Q: How can an antibody grip a surface where exposed hydrophobic side chains lie among charged ones that are costly to strip of water? That is the problem posed by our target, a putative lysozyme.

Target: MSKYLISIEDSIKDILSTPIGSRVMLPQYGSRLFELIDRRVNDEFRADLSYFVIEAVQRWEKRVQIDEVKLISLRDHKLSFKILLTNGKEIGVEI

Starting Fv: VH: EVQLQQSGAEVVRSGASVKLSCTASGFTFTYPTIHWVKQRPEKGLEWIGWIYRGGNTNYVPKFQGKATMTADTSSNTAYLQLSSLTSEDTAVYYCNAPEPRTPNALDYWGQGTLVTVSA VL: DIVMTQSQKFMSTSVGDRVSITCKASQNILFWLAWYQQKPGQSPKLMIYSASKRYTGVPDRFTGSGSGTDFTLTISNMQSEDLADYFCQQSYEDLGTFGAGTKLELK

Co-folded model of the target and the binder:
Amino acid sequence: MSKYLISIEDSIKDILSTPIGSRVMLPQYGSRLFELIDRRVNDEFRADLSYFVIEAVQRWEKRVQIDEVKLISLRDHKLSFKILLTNGKEIGVEI
Amino acid sequence: EVQLQQSGAEVVRSGASVKLSCTASGFTFTYPTIHWVKQRPEKGLEWIGWIYRGGNTNYVPKFQGKATMTADTSSNTAYLQLSSLTSEDTAVYYCNAPEPRTPNALDYWGQGTLVTVSA
Amino acid sequence: DIVMTQSQKFMSTSVGDRVSITCKASQNILFWLAWYQQKPGQSPKLMIYSASKRYTGVPDRFTGSGSGTDFTLTISNMQSEDLADYFCQQSYEDLGTFGAGTKLELK
Repeated sequence: MSKYLISIEDSIKDILSTPIGSRVMLPQYGSRLFELIDRRVNDEFRADLSYFVIEAVQRWEKRVQIDEVKLISLRDHKLSFKILLTNGKEIGVEI
Repeated sequence: EVQLQQSGAEVVRSGASVKLSCTASGFTFTYPTIHWVKQRPEKGLEWIGWIYRGGNTNYVPKFQGKATMTADTSSNTAYLQLSSLTSEDTAVYYCNAPEPRTPNALDYWGQGTLVTVSA
Repeated sequence: DIVMTQSQKFMSTSVGDRVSITCKASQNILFWLAWYQQKPGQSPKLMIYSASKRYTGVPDRFTGSGSGTDFTLTISNMQSEDLADYFCQQSYEDLGTFGAGTKLELK
């Protein structure tokens, strides 16, 4: 039995950095975060960020549940945010 | 107020097609994923599939070829088309959306659309 | 495919009783289970998600428990408005499946 399972943090980052449709063998894998890159940061953006992150992670990373997603920044086409898990851990993500 | 408003009941002939609609409003996020669920009396609830707004879809295998999901982002409306109708397609069809705080559950349900297939 | 089994189709109960409805998954689904209530002529309503978390507005008398393959919805101090069909649903897979339902009836 392999004991080298991908970490939760690495799994979440892989899911979120993978555009849906980009994996030939599993086209439903990934996230919709690329839809946000050229949008203005406003309340709708923050709501969509939270929705897209939770939707993607909860679909593909079954070991955890997300409590909250908070935007850090969107600068130079880099989207930074943090994820608070229900177990109290936080994960910073940059896409 | 969050609402999923579905089109009205349909009576259609066997072998025909029907197209159902589901209009979303009141969400704080712009483009909810819409799920479709079929309910027959005495047969319970069956998932049909889901559509991301923008066109990506996923269907339960038994509904591939039977169901076609589309969306119109300008009107916040999702559609379910059912083709080659038989008596087995007589059911109530619900559109549904999850809320981000309750992942993988169906928080919001439309009122349902009854489709009756006649001979 | 993950089959969700509710072994009791009907349960007779009285106001004030403690009622437990069971649901069994054909494979380990961790905590990815939801419970729905449906009254005649109405859409289902989400009651419990993630096995044990009450949805907004759901009374404290509804308690979800279990993990893995065996799950229970418990209604303490049964009320007349709780008479309904109750369905479990796995949200472990990309597309969910439902149990066949358990209908609560008055004795």

A: It needs to cover the former while giving the latter polar partners. Every structure and binding verdict here comes from computation, not experiment. Numbering is sequential along each chain; antibody residues carry VH or VL, and unprefixed residues are the target's.

Q: What comes of VH Phe29 to Tyr, VH Arg53 to Pro and VL Tyr49 to Asn?

A: VH Phe29 rests on Ala47 and Tyr51, VH Arg53 grazes Arg32 and Glu35, and framework VL Tyr49 grazes Gln65. The variant is a far better predicted binder and becomes the template, the design we build on. VH Tyr29 keeps Tyr51, VH Pro53 meets Arg32, and VH Tyr52 and VH Asn58 gain hydrogen bonds to Gln28. Removing a positive charge beside Arg32 may help CDR-H2 settle, though no substitution is isolated.

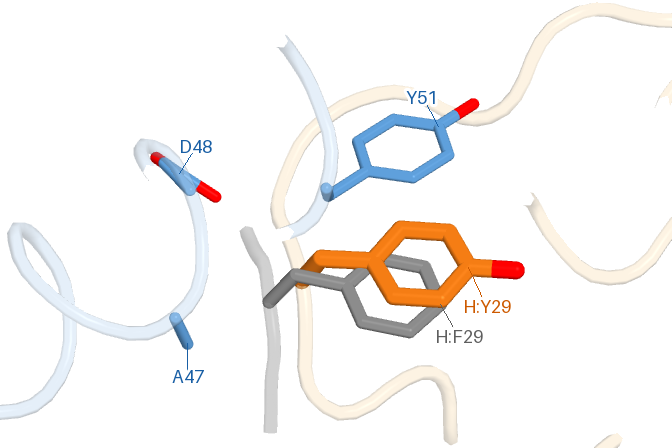
VH Phe29 to Tyr, old side chain gray and new orange, with target Ala47, Asp48 and Tyr51 in blue. These views use one predicted model apiece and draw its polar contacts as dashes; the description keeps to bonds found in a majority of the models.

Q: And VH Thr30 to Asp, VH Pro103 to Ser, VL Ser91 to Leu and VL Asp94 to Asn?

A: VH Thr30 hydrogen-bonds to Glu44 and Asp48, and the VL Ser91 backbone to Lys62; VH Pro103 touches Gln58 and Arg59, and VL Asp94 touches Trp60. This is far inferior by the score, with no reliable pose. The added carboxylate may repel Glu44 and Asp48.

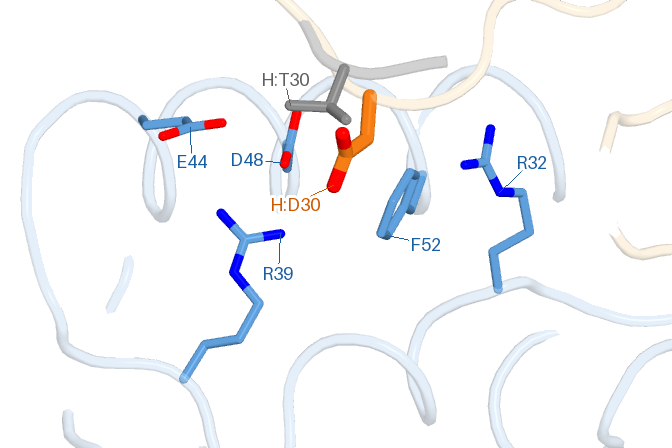
VH Thr30 to Asp, overlaid on the template pose near Glu44 and Asp48.

Q: What about VH Pro53 to Asp, VL Leu30 to Gly, VL Phe31 to Pro and VL Asp94 to Asn?

A: These touch, respectively, Arg32, Lys62 (faintly), Gln65 and Trp60. The variant comes out far behind in the prediction. It docks differently, pairing VH Asp53 with Arg59, while both CDR-L1 positions disengage, perhaps for lack of bulk.

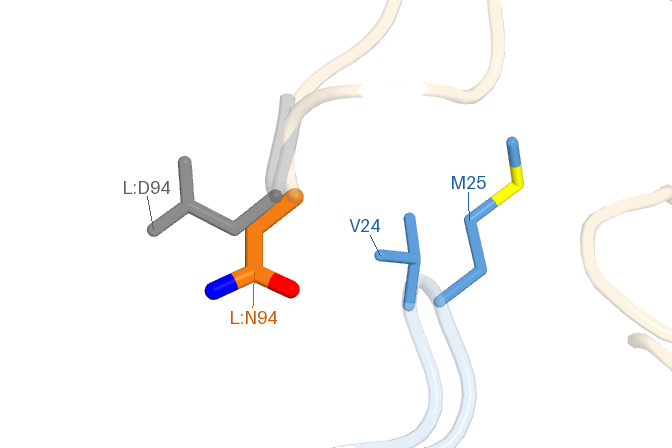
VL Asp94 to Asn near Val24 and Met25, with the template overlaid on the new pose.

Q: VH Thr30 to Leu, VH Pro53 to Ala, VH Pro103 to Lys and VL Ser91 to Tyr?

A: The originals contact Glu44 and Asp48; Arg32; Gln58 and Arg59; and Lys62. This is a much poorer predicted binder. VH Lys103 forms a salt bridge with Asp67, but CDR-H3 loses packing on Ile54 and Glu55, and VH Leu30 replaces hydrogen bonds with packing, plausibly a bad trade.

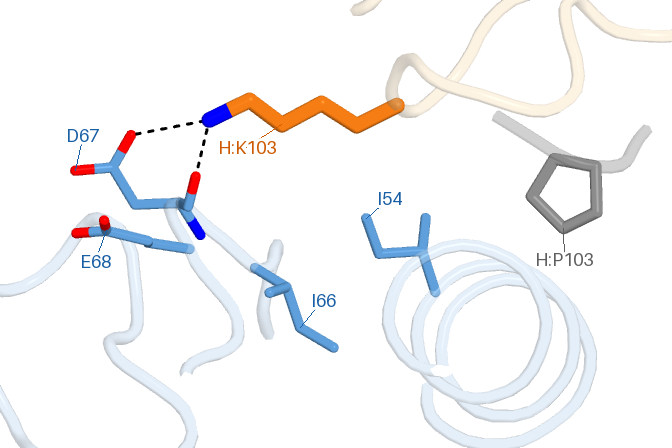
VH Pro103 to Lys near Ile54 and Asp67, with the template overlaid on the new pose.

Q: How about VH Pro32 to Ser, VH Asn58 to Glu, VH Pro100 to Leu and VL Tyr92 to Glu?

A: VH Pro32 skims Tyr51, VH Asn58 bonds to Gln28, VH Pro100 covers Tyr51, Ile54 and Glu55, and VL Tyr92 flanks Lys62. The set is predicted to be severely damaging. No dependable pose emerges; losing both prolines may loosen the loops.

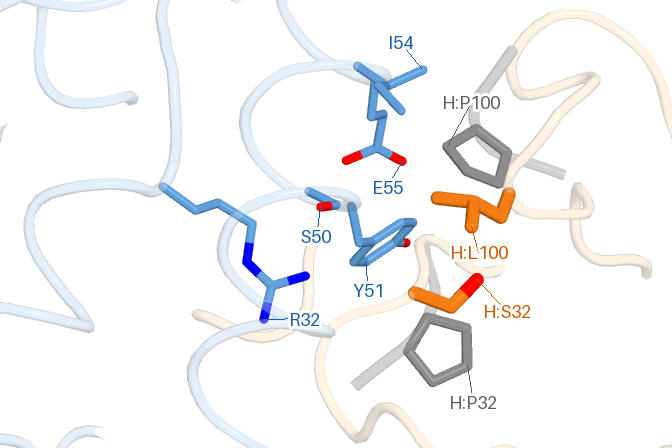
VH Pro100 to Leu and VH Pro32 to Ser, overlaid on the template pose near Tyr51 and Ile54.

Q: VH Tyr29 to Ser, VH Tyr31 to His, VH Thr57 to Ile and VL Tyr92 to Arg?

A: In order, these meet Tyr51, Arg32 (using the antibody backbone), Gln28 (lightly) and Lys62. The prediction puts the variant far behind. Both CDR-H1 contacts survive, but VH Tyr52 leaves Gln28, and VL Arg92 scarcely reaches Lys62, possibly through charge repulsion.

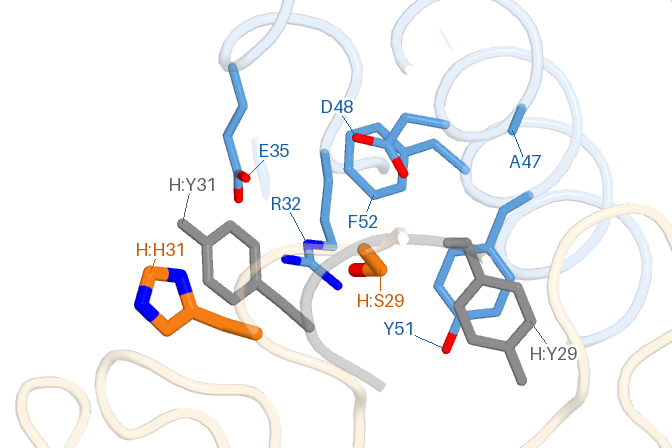
VH Tyr29 to Ser and VH Tyr31 to His beside Arg32 and Tyr51.

Q: And VH Tyr29 to Thr, VH Thr57 to Ile and VL Leu30 to Lys?

A: The tyrosine lies against Tyr51; the others brush Gln28 and Lys62. By the score this is greatly inferior, and its placement is uncertain. Losing the ring or putting lysine near Lys62 could contribute.

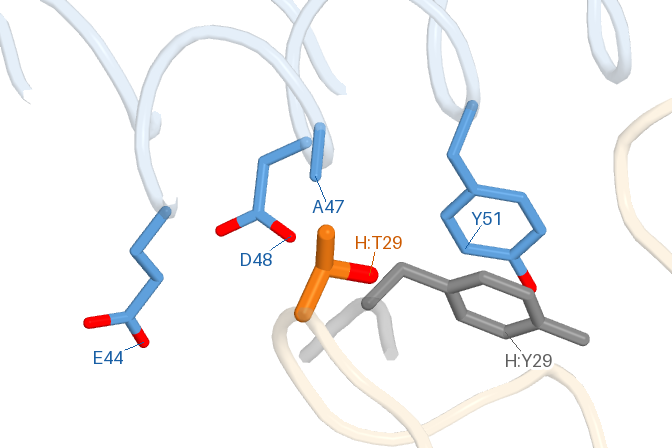
VH Tyr29 to Thr, overlaid on the template pose near Ala47 and Tyr51.

Q: What of VH Tyr29 to Phe, VH Pro32 to Leu, VH Gly54 to Arg and VH Asn56 to Gly?

A: VH Tyr29 and, marginally, VH Pro32 touch Tyr51; VH Gly54 has no steady partner, and VH Asn56 meets Ile20. The variant is a poorer predicted binder. In an altered pose, VH Arg54 pairs with Glu44 and Asp48 but approaches Arg39. The other substituted positions lose contact, which may outweigh those bridges.

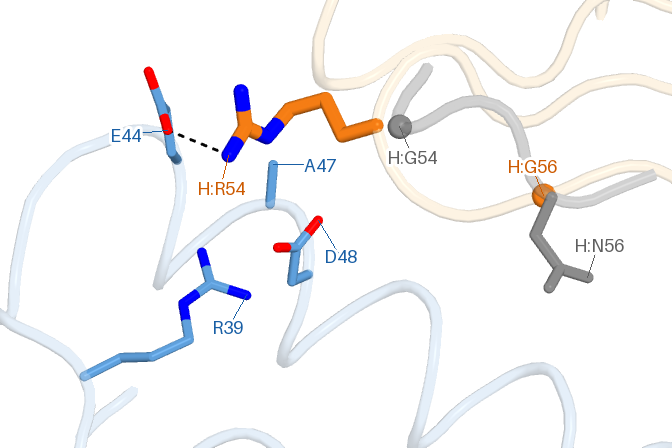
VH Gly54 to Arg and VH Asn56 to Gly with Arg39, Glu44 and Asp48, the template overlaid on the new pose.

Q: VH Tyr29 to Arg, VH Tyr31 to Ser, VH Thr33 to Ile and VH Pro53 to Phe?

A: VH Tyr29 contacts Tyr51, VH Thr33 bonds to Tyr51 and Glu55, and the others engage Arg32. This comes out far behind in the prediction. VH Arg29 pairs with Glu44 but crowds Arg39, and VH Phe53 disengages. VH Ile33 sits against Glu55 without a hydroxyl, probably leaving that carboxylate short of a partner.

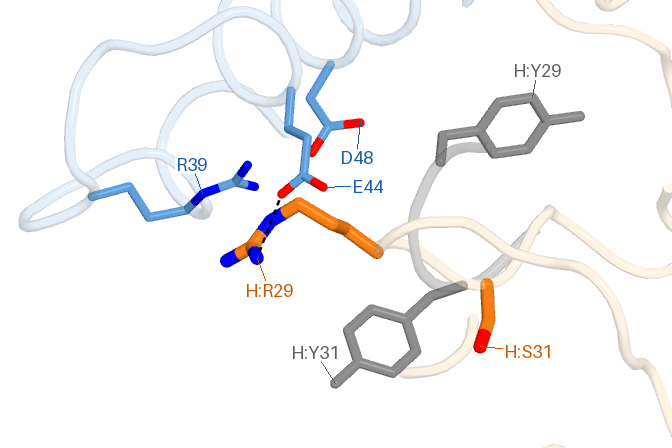
VH Tyr29 to Arg and VH Tyr31 to Ser with Arg39 and Glu44, the template overlaid on the new pose.

Q: How do VH Pro32 to Ser, VH Pro53 to Ser, VH Asn56 to Gly and VH Pro100 to Ile fare?

A: The originals touch Tyr51 faintly; Arg32; Ile20; and Tyr51, Ile54 and Glu55. The result is a far poorer predicted binder. VH Ser32 bonds to Tyr51, but both CDR-H2 positions let go, and VH Ile100 and VH Thr33 lose Glu55. Extra loop flexibility may be responsible.

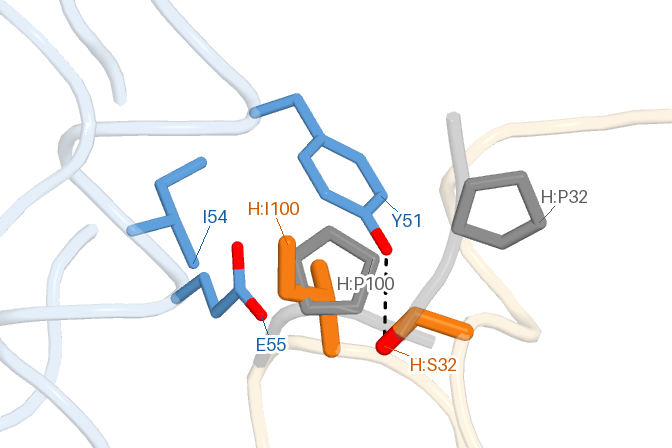
VH Pro100 to Ile and VH Pro32 to Ser beside Tyr51, Ile54 and Glu55.

Q: VH Arg101 to Leu, VL Trp32 to Phe and VL Asp94 to Glu?

A: VH Arg101 touches Ile54 and bonds to the Ile66 and Asp67 backbone. VL Trp32 lies against Gln58 and Lys62, bonding to the latter's backbone; VL Asp94 meets Trp60. These substitutions are predicted to be highly damaging, leaving no trustworthy pose. Neither leucine nor phenylalanine has a side-chain hydrogen-bond donor, which may matter.

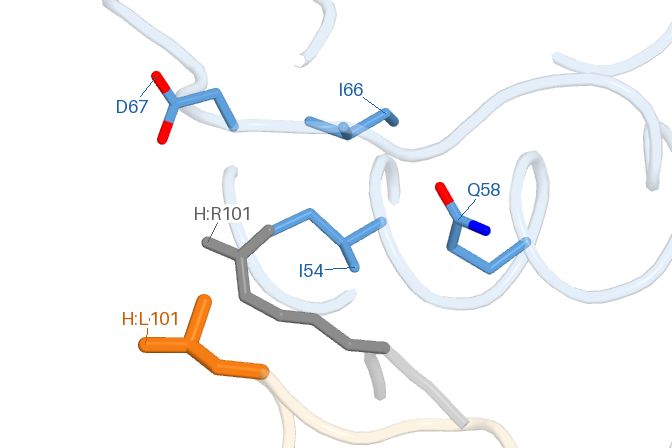
VH Arg101 to Leu, overlaid on the template pose near Ile54, Ile66 and Asp67.

Q: And VH Tyr31 to Arg, VH Pro98 to Leu, VL Phe31 to Trp and VL Asp94 to Glu?

A: The VH Tyr31 backbone bonds to Arg32, VH Pro98 lacks steady contact, and the VL residues touch Gln65 and Trp60. The variant is superior by the score and becomes the template. VL Trp31 spreads across Arg63, Val64 and Gln65 and hydrogen-bonds to Gln65, as does VL Ser50; contacts at the other substituted positions are unchanged. The larger ring and its NH are a plausible cause, but credit cannot be separated.

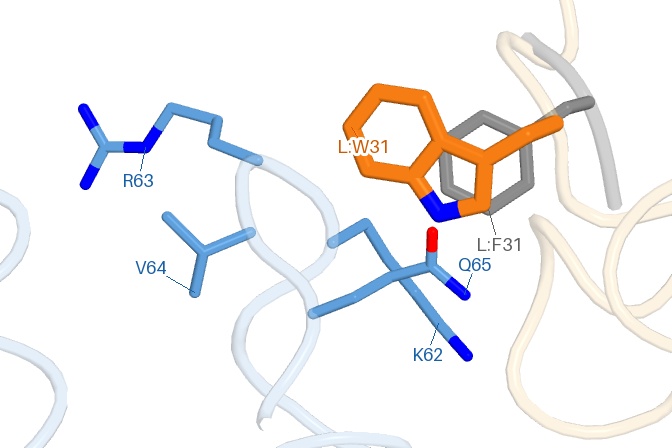
VL Phe31 to Trp beside Arg63, Val64 and Gln65.

Q: What about VH His35 to Trp, VH Tyr52 to Arg, VL Ser50 to Thr and VL Ser91 to Phe?

A: These hydrogen-bond to Arg59, Gln28, Gln65 and Lys62, respectively; VH Tyr52 also covers Ile20 and Arg32. The variant falls far behind the new template in the prediction, without a convincing pose. Crowding, or arginine facing Arg32, might explain it.

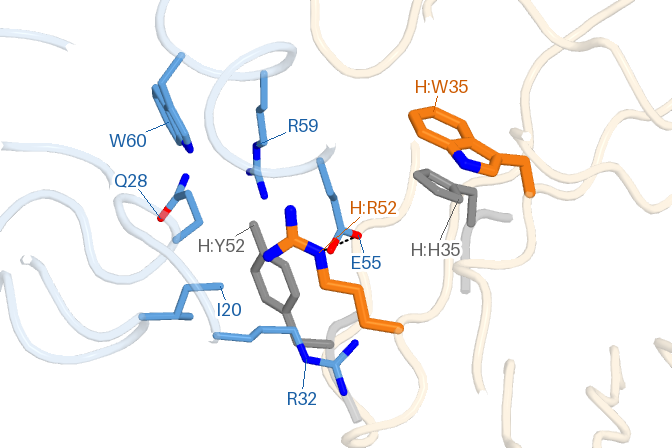
VH Tyr52 to Arg and VH His35 to Trp near Gln28, Arg32 and Arg59.

Q: VH Arg31 to Trp, VH Asn56 to Thr and VL Trp32 to Phe?

A: Their partners are Arg32; Ile20; and Gln58 and Lys62. This is a much poorer predicted binder, with unresolved placement. Both variants carrying VL Phe32 suffer, suggesting, without proving, that the indole's bond to Lys62 matters.

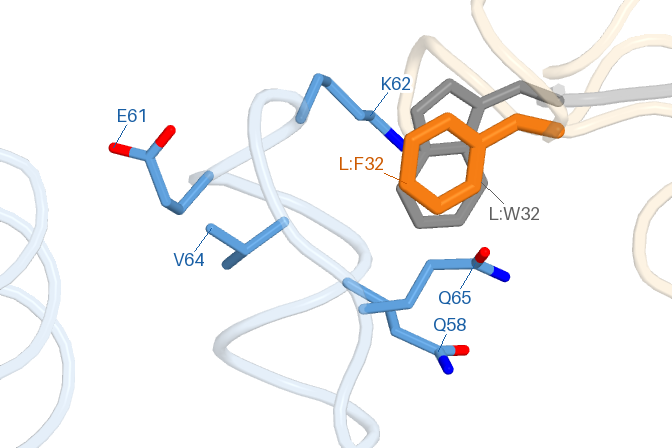
VL Trp32 to Phe, overlaid on the template pose near Gln58 and Lys62.

Q: And VH Thr28 to Pro, VH Tyr29 to Val and VL Ser50 to Asn?

A: VH Thr28 brushes Glu44, VH Tyr29 now rests on Glu44 and Ala47, and VL Ser50 bonds to Gln65. The variant is far inferior by the score. With no reliable pose, contacts cannot say why.

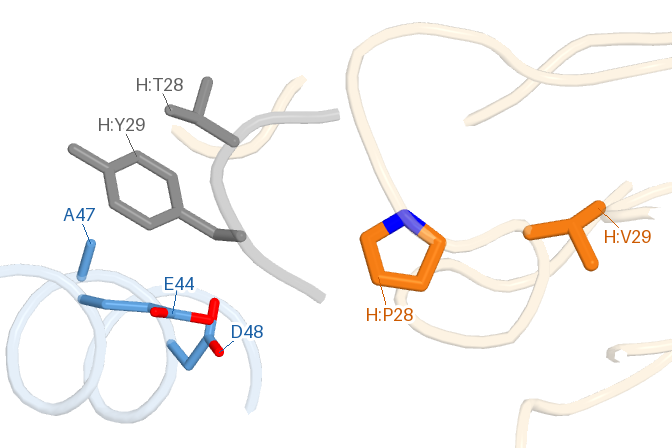
VH Tyr29 to Val and VH Thr28 to Pro, overlaid on the template pose near Glu44 and Ala47.

Q: Where does that leave the design?

A: The best carries VH Tyr29, VH Arg31, VH Pro53, VH Leu98, VL Trp31, VL Asn49 and VL Glu94. It is a far better predicted binder than the start, with a moderately confident interface.

Its sequence: VH: EVQLQQSGAEVVRSGASVKLSCTASGFTYTRPTIHWVKQRPEKGLEWIGWIYPGGNTNYVPKFQGKATMTADTSSNTAYLQLSSLTSEDTAVYYCNALEPRTPNALDYWGQGTLVTVSA VL: DIVMTQSQKFMSTSVGDRVSITCKASQNILWWLAWYQQKPGQSPKLMINSASKRYTGVPDRFTGSGSGTDFTLTISNMQSEDLADYFCQQSYEELGTFGAGTKLELK

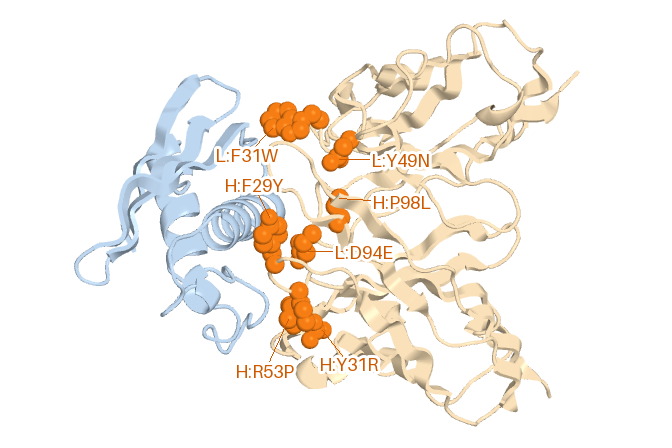
The final complex, target pale blue and antibody pale orange, with substituted side chains as orange spheres.

Q: What does this target want from a binder?

A: The predictions favor rings that both pack and hydrogen-bond: VH Tyr52 at Ile20, Gln28 and Arg32, and VL Trp31 and VL Trp32 along Lys62 to Gln65. They favor compact prolines, VH Pro53 against Arg32 and VH Pro100 against Tyr51 and Ile54, and small hydroxyl side chains at VH Thr30, VH Thr33 and VL Ser50. Because substitutions come in groups, these preferences are inferences. The predictions argue against placing like charges together, trimming contacting rings, or trading established packing for new salt bridges.